Student: The target is a nuclear transport factor 2 family protein from Pseudomonadota: MNTLNLPEPIAAYFAAEHDPEALAHCFAPQAVMKDDGHTHTGIDAIKAFMAEASAKYRATSVPFAIEREDSFQFVRANVTGNFPGSPVALAYRFRLERGLIASLEITA

The starting design is a 71-residue minibinder: MERKRLFELKYKNKKGKPVEIEFYKEVDPDEEDDEVLSKEIRDFLRNIIVYSISDERLDKLVEKVKKKIRQ

A model of the two together, with the target as the first chain:
């Protein structure tokens, strides 16, 4: 079975979607995550947000496309979860530094 | 019958910078109508390409995908 060739921290992000401790290892210490107009800075804030989102939506994200330019990685994923409008294709704008996620913005 | 296939493409954006794309797409290997196939591929690529791409370069990407499907 062929799979997308995702950079390691991005592959780990999607694999650890419901595991906040494993998820924290994907991010740089001062990483910024933006989702739905809200900004979460630093590993502790990101972990708390992801744990809350997991508990509320229990979403499953399946990447199907990646576009690469320099340090930016743009991923499209089909997201299924407990929310109105599921399933939806979301866009993930990752910026990588030294093998870790330095920033992530999630949009529709 | 459609099958998911992995595609890898490269193009230059409007600023001339190289961009790499990798994606899965369901393909119908029995689709015989060239215009139908071209439209399906073009619409899909527009949906996943983040950077500005010229119509000329998009058309070239469409032809590359069609060639891979036919092989």
């Amino acid at each position: 079975m062929n799979t997308l060739n995702l950079p390691e921290p991005i592959a780990a992000y999607f694999a650890a979607e419901h595991d906040p401790e494993a998820l924290a290892h994907c991010f740089a210490p001062q990483a910024v995550m933006k989702d739905d107009g809200h900004t979460h800075t630093g590993i502790d804030a990101i972990k708390a947000f992801m744990a809350e989102a997991s508990a509320k939506y229990r979403a499953t994200s399946v990447p199907f496309a990646i576009e690469r330019e320099d340090s930016f990685q743009f991923v499209r994923a089909n997201v299924t979860g407990n929310f109105p409008g599921s399933p939806v294709a979301l866009a993930y704008r990752f910026r990588l530094e030294r093998g870790l996620i330095a920033s992530l913005e999630i949009t529709a | 019958m459609e099958r998911k296939r992995l595609f890898e493409l490269k193009y230059k954006n409007k600023k001339g910078k190289p961009v790499e794309i990798e994606f899965y797409k369901e393909v119908d290997p029995d689709e015989e109508d060239d215009e139908v196939l071209s439209k399906e591929i073009r619409d899909f690529l527009r949906n996943i390409i983040v950077y500005s791409i010229s119509d000329e370069r998009l058309d070239k990407l469409v032809e590359k995908v069609k060639k891979k499907i036919r092989q």

How does it sit?

Tutor: Its second strand pairs with a target strand, joining the backbones of binder E20, E22 and Y24 to target R68, I66 and F64. Binder Y11, N13 and K17 meet the target's acidic E67, E69 and D70, while a helix and loop cover target F64, A65, F74 and R76. All structures and outcomes here are computed, not measured, and real binding may differ.

Student: In round one, is predicted binding preserved, improved or reduced by F23L?

Tutor: Reduced. Leucine on the pairing strand still rests against target A65, but binder Y24 loses a hydrogen bond to the backbone of target T3. Perhaps the broader ring supports this region better.

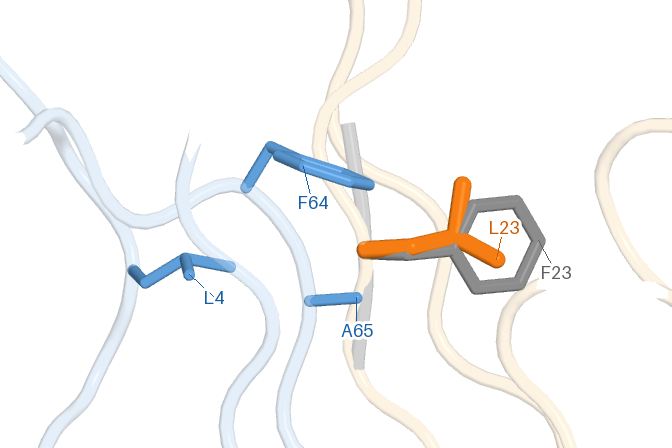
F23L beside target L4, F64 and A65, with the old side chain gray, the new one orange and the target blue. Here and below, any dashes link polar atoms that lie close in one sampled model; the description keeps to bonds found in a majority of the models.

Student: How does N13K+K17H alter modelled recognition?

Tutor: It worsens greatly, and no reliable pose emerges. Binder N13 had hydrogen-bonded to target E69, and K17 formed a salt bridge with target D70. Either loss could matter.

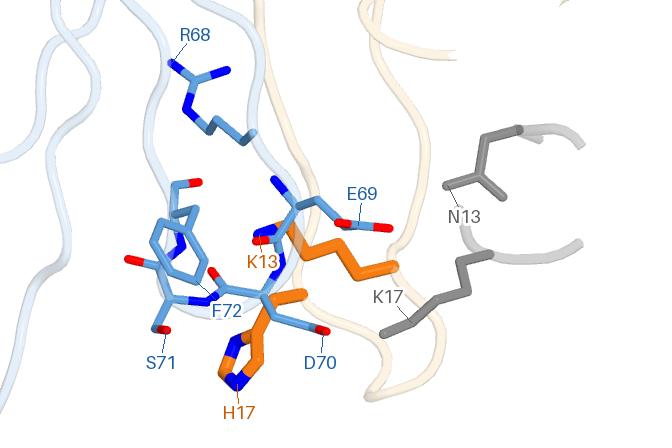
N13K+K17H overlaid on the lead's pose, near target R68, E69 and D70.

Student: With Y11R+N13K+F23M+N47S, would the binder be expected to hold more firmly?

Tutor: No, far less firmly, with no trustworthy placement. The original residues touched target E67, E69, A65 and R76 respectively, and this round cannot separate their effects.

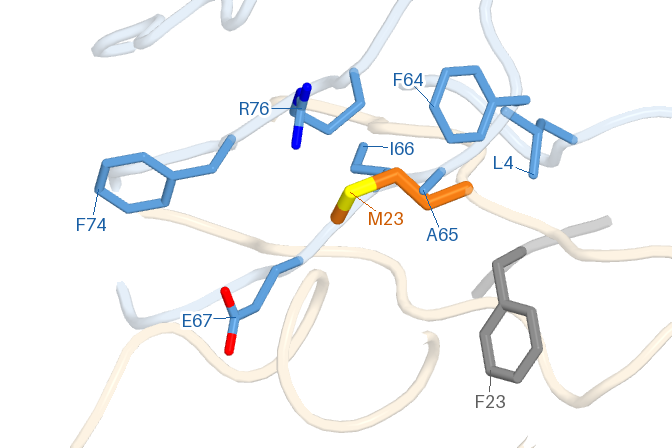
F23M overlaid on the lead's pose, near target F64, A65 and I66.

Student: Does E20K preserve predicted binding?

Tutor: It reduces it sharply, leaving the pose uncertain. Binder E20 pairs with target R68 through its backbone, which lysine could also do. Placing a positive charge beside that arginine may be the problem.

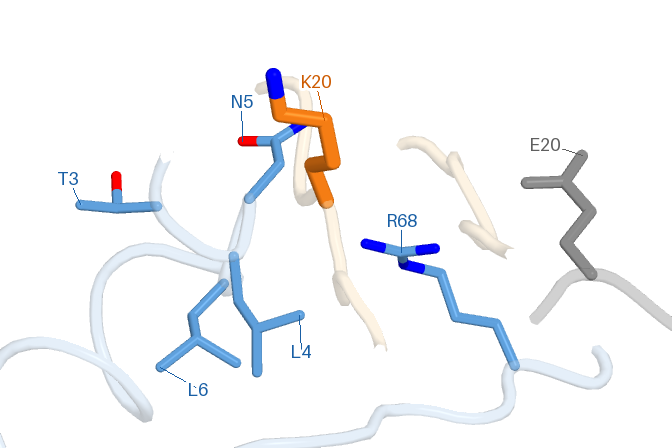
E20K overlaid on the lead's pose, near target N5 and R68.

Student: What does Y11R alone do to modelled recognition?

Tutor: It becomes much worse, with no dependable pose. Binder Y11, on the first strand, hydrogen-bonded to target E67. Arginine looks a natural partner for glutamate, but the ring's shape and the placement of its hydroxyl may count for more than charge.

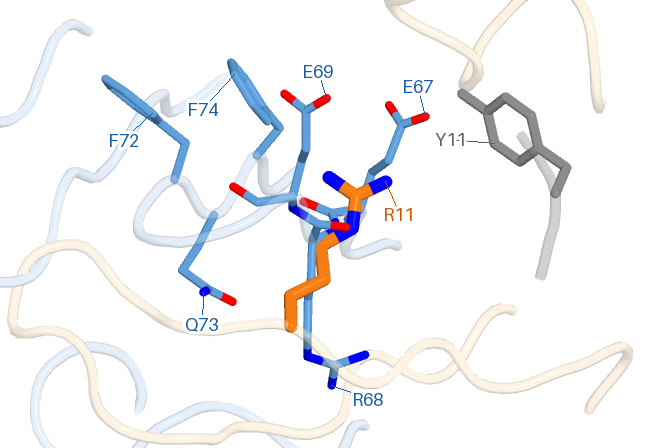
Y11R overlaid on the lead's pose, near target E67, E69 and F74.

Student: Would V50F+Y51L give a firmer predicted hold?

Tutor: Yes, and this becomes the current lead. In the binder's loop, F50 keeps valine's contacts with target E67 and F74 and also reaches A91. L51 gives up tyrosine's hydrogen bond to target E69 but adds a backbone bond to E67. Fuller coverage of a hydrophobic patch may help, though neither change is isolated.

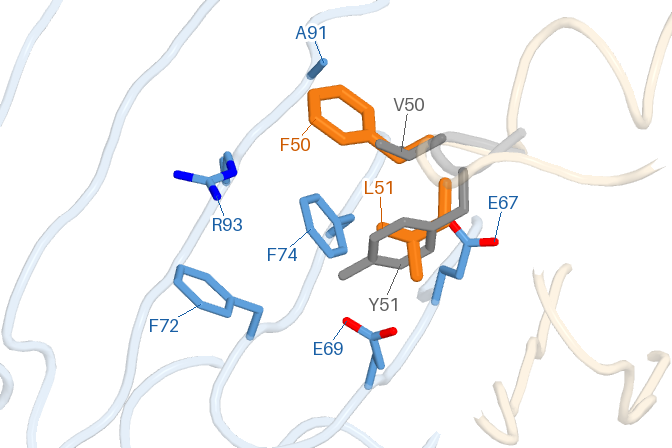
V50F+Y51L with target E67, E69, F74 and A91.

Student: Is predicted binding better or worse after L6H?

Tutor: Better, so it is carried forward. Leucine on the first strand lay against target N2, T3 and L4, whereas histidine only grazes N5. Binder E22 regains contact with target L4, and Y24 regains its bond to T3 while losing other contacts. The target's N-terminal loop may settle differently, but the contacts give no clear explanation.

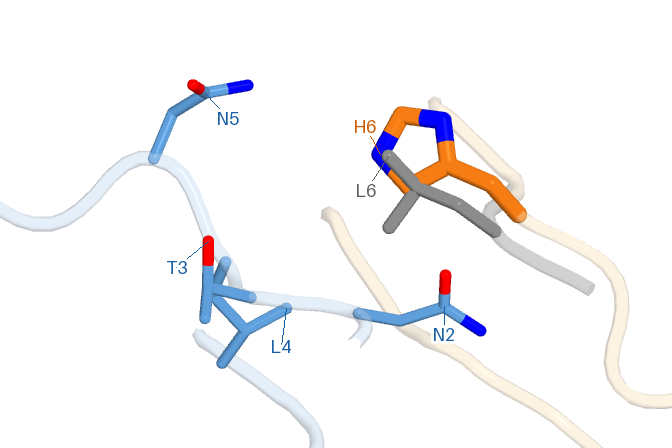
L6H with target N2, T3, L4 and N5.

Student: How does N47S affect modelled recognition?

Tutor: It is about unchanged, so the current lead stays. Serine in the binder's helix still hydrogen-bonds to target R76, using the backbone, which suggests the asparagine side chain is dispensable.

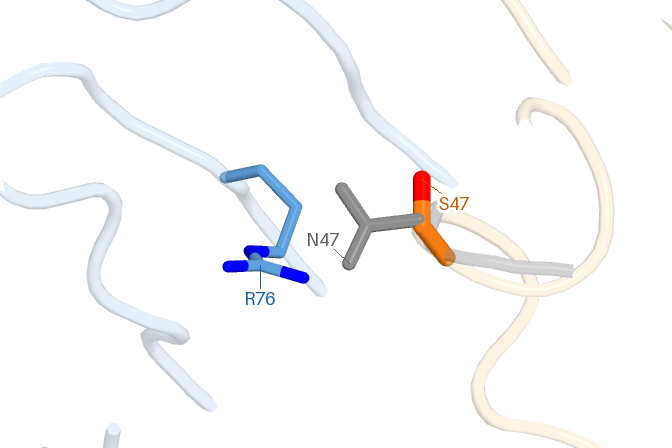
N47S beside target R76.

Student: Would K4M+Y24L+N47S+L51S be expected to tighten the hold?

Tutor: Yes, and all four enter the current lead. Binder M4 touches target N2 more lightly than lysine did. L24 loses the bond to target T3 but keeps the strand pairing and covers target N2, T3 and L4. S47 bonds to target R76. S51 trades leucine's packing for a hydrogen bond to target E69, plausibly suiting that acidic surface. N47S alone made little difference, and the credit cannot be assigned to any one change.

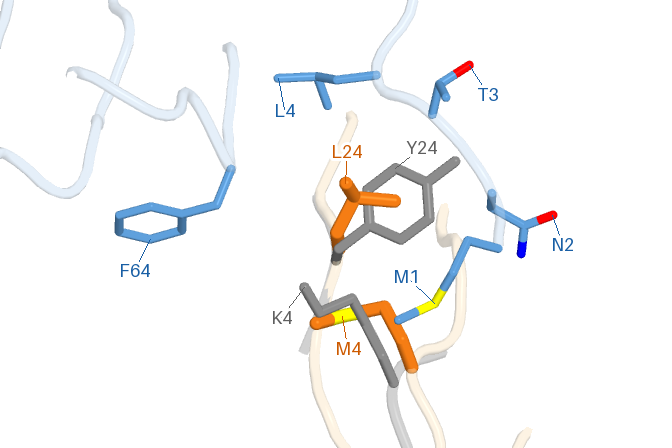
K4M and Y24L with target N2, T3, L4 and F64.

Student: Does R5V preserve, improve or reduce predicted binding?

Tutor: It preserves it, and the lead stands. Binder R5 only brushed target N2, and valine makes no lasting contact, so there was probably little to lose.

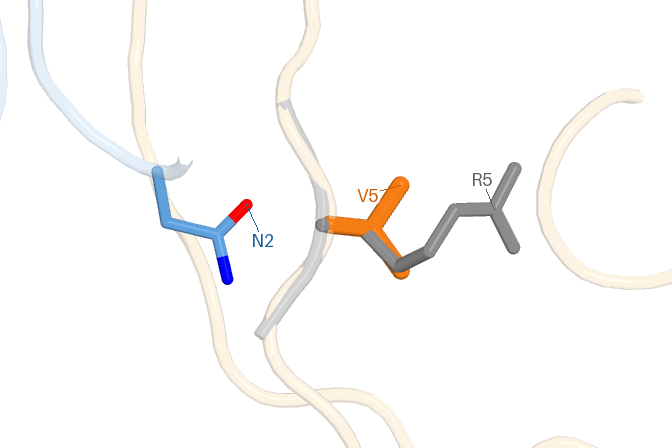
R5V near target N2.

Student: How does modelled recognition respond to Y11N?

Tutor: It worsens greatly, with no convincing pose. Asparagine can donate a hydrogen bond, but may be too short to reach target E67 as tyrosine did. Like arginine, it also lacks the ring.

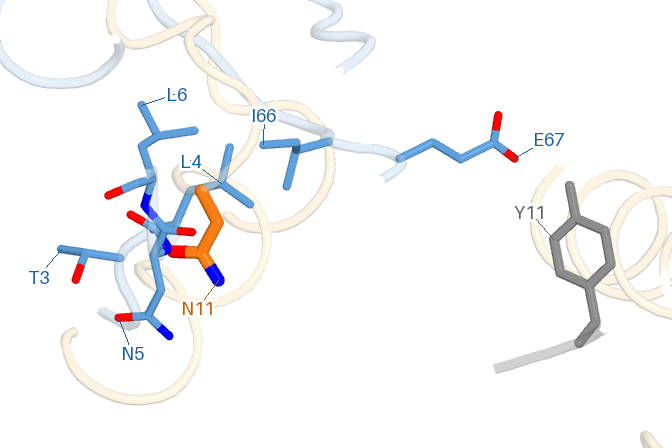
Y11N overlaid on the lead's pose, near target I66 and E67.

Student: Would R5Y hold more firmly in the prediction?

Tutor: No, about as firmly, and it is not kept. Tyrosine loses arginine's faint touch on target N2 and finds no stable partner, suggesting this position lies outside the working interface.

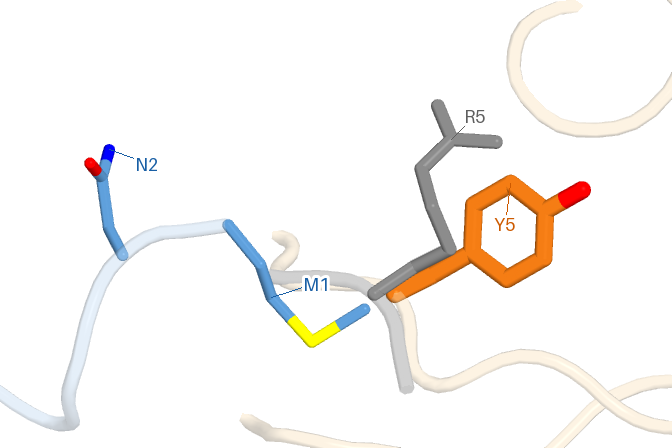
R5Y near target M1 and N2.

Student: Where does K17T+E20D leave predicted binding?

Tutor: Preserved, with the lead unchanged. Binder T17 replaces the salt bridge to target D70 with packing against E69, so that bridge seems optional. D20 keeps both the backbone pairing and a negative charge beside target R68.

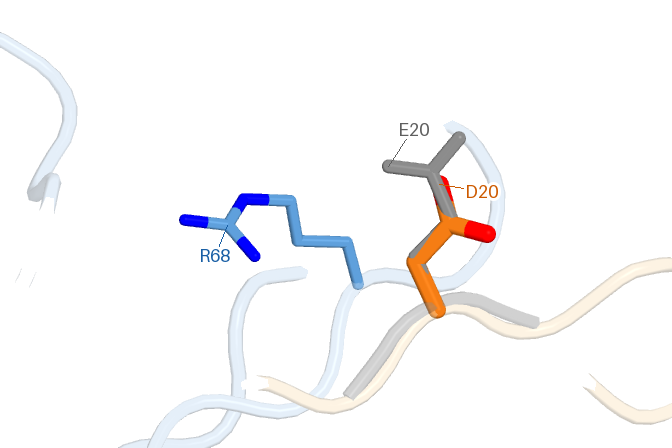
E20D beside target R68.

Student: How does F23H change modelled recognition?

Tutor: It worsens greatly, and the binder cannot be placed reliably. Phenylalanine lay against the methyl group of target A65, and a smaller, more polar ring probably suits that spot poorly.

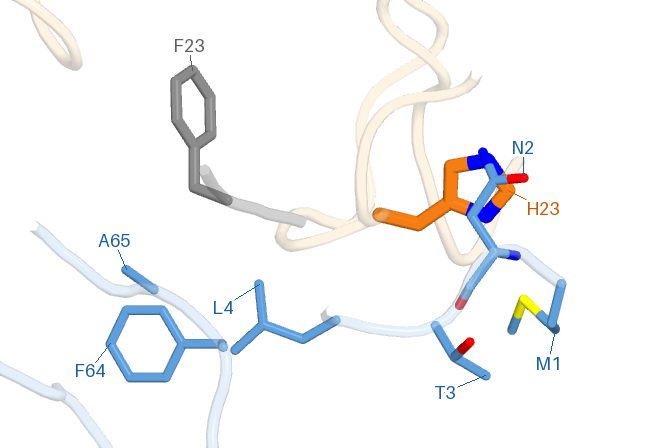
F23H overlaid on the lead's pose, near target L4, F64 and A65.

Student: Would K17R+I21V strengthen the expected hold?

Tutor: No, it stays about the same, as does the lead. Binder R17 keeps the salt bridge to target D70, and V21 rests on target E67, which isoleucine only skimmed. Both changes largely conserve the chemistry.

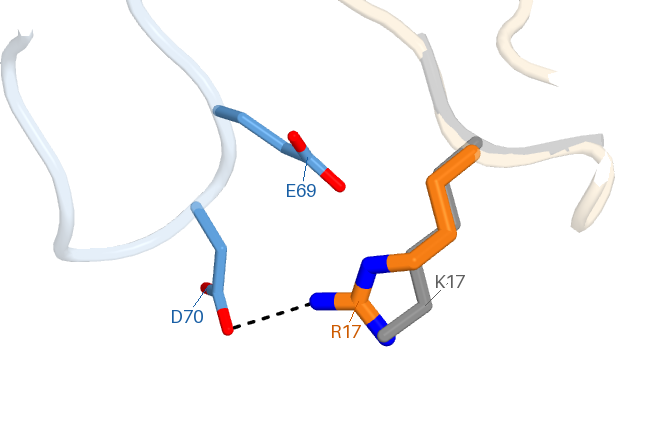
K17R with target E69 and D70.

Student: Is predicted binding preserved with M4L?

Tutor: Yes, with no gain, so methionine stays. Both side chains make only glancing contact with target N2, which probably explains the indifference.

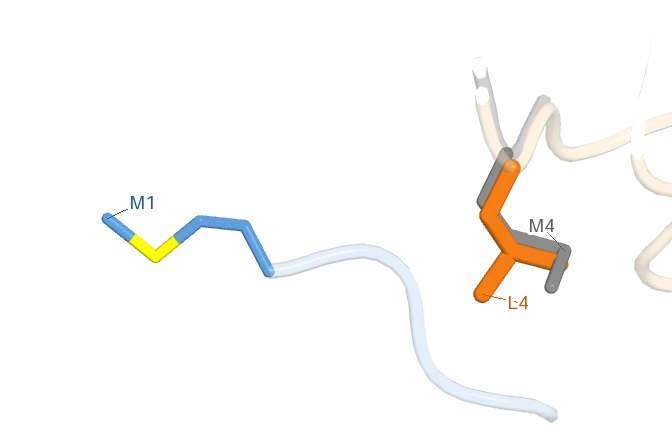
M4L near target M1.

Student: What does E20W+I21W do to modelled recognition?

Tutor: It worsens greatly, despite new contacts. Binder W20 keeps the strand pairing and leans on target R68, while W21 packs against and hydrogen-bonds to target E67. However, binder Y11 loses its bond to E67, and S51 switches its bond from target E69 to E67. The bulky rings may displace better interactions, and the negative charge beside R68 is gone too.

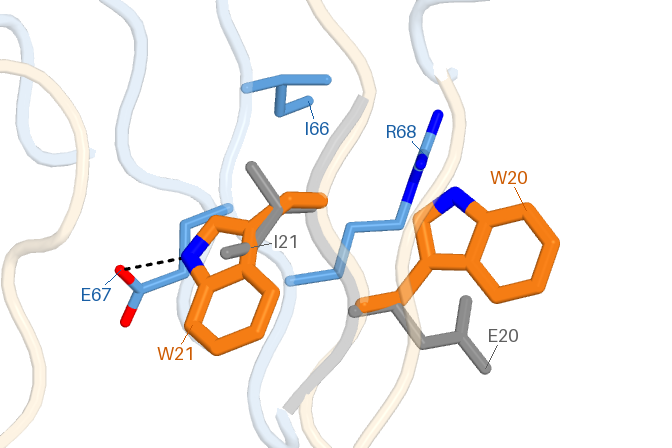
E20W+I21W with target I66, E67 and R68.

Student: Would F23Y be expected to hold more firmly?

Tutor: No, about as firmly, so phenylalanine stays. Tyrosine covers target A65 just as before. Given the leucine and histidine results, a six-membered aromatic ring seems to be what counts.

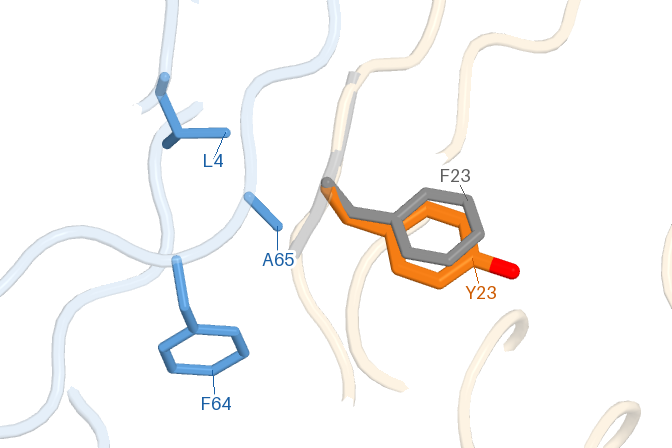
F23Y with target L4, F64 and A65.

Student: Which design is best overall?

Tutor: The lead from round nine, carrying K4M+L6H+Y24L+N47S+V50F+Y51S. It is predicted to bind far better than the start, with a confidently modelled interface: MERMRHFELKYKNKKGKPVEIEFLKEVDPDEEDDEVLSKEIRDFLRSIIFSSISDERLDKLVEKVKKKIRQ

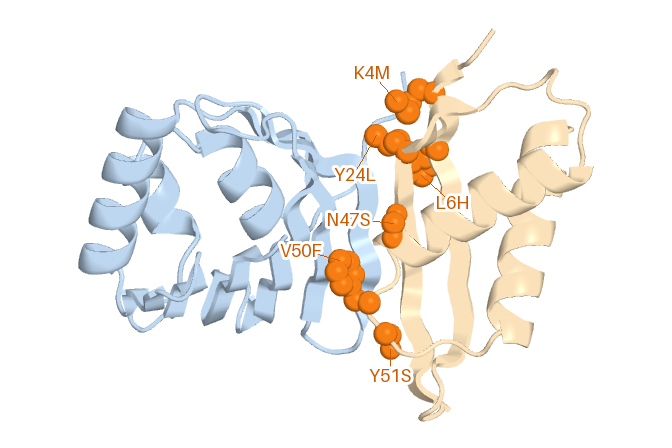
The final complex, with the target pale blue, the binder pale orange and side chains that differ from the start as orange spheres.

Student: So what does this target want from a binder?

Tutor: The predictions favor a strand pairing with target F64, I66 and R68 through binder positions 24, 22 and 20. They favor tyrosine at binder 11 for target E67, an acidic residue at 20 beside target R68, and phenylalanine or tyrosine at 23 over target A65. Histidine at 6 is preferred to leucine.

The best design also has N13 and S51 bonding to target E69, F50 covering target F74, R76 and A91, and L24 against the target's N-terminal loop, though these were never changed singly. Binder F44 and I48, which cover target F64 and A65, were never varied. Binder positions 4, 5, 17 and 47 tolerate some variety.

The predictions argue against replacing binder Y11 with arginine or asparagine, putting lysine at 20, using leucine or histidine at 23, combining N13K+K17H, or placing tryptophans at both 20 and 21.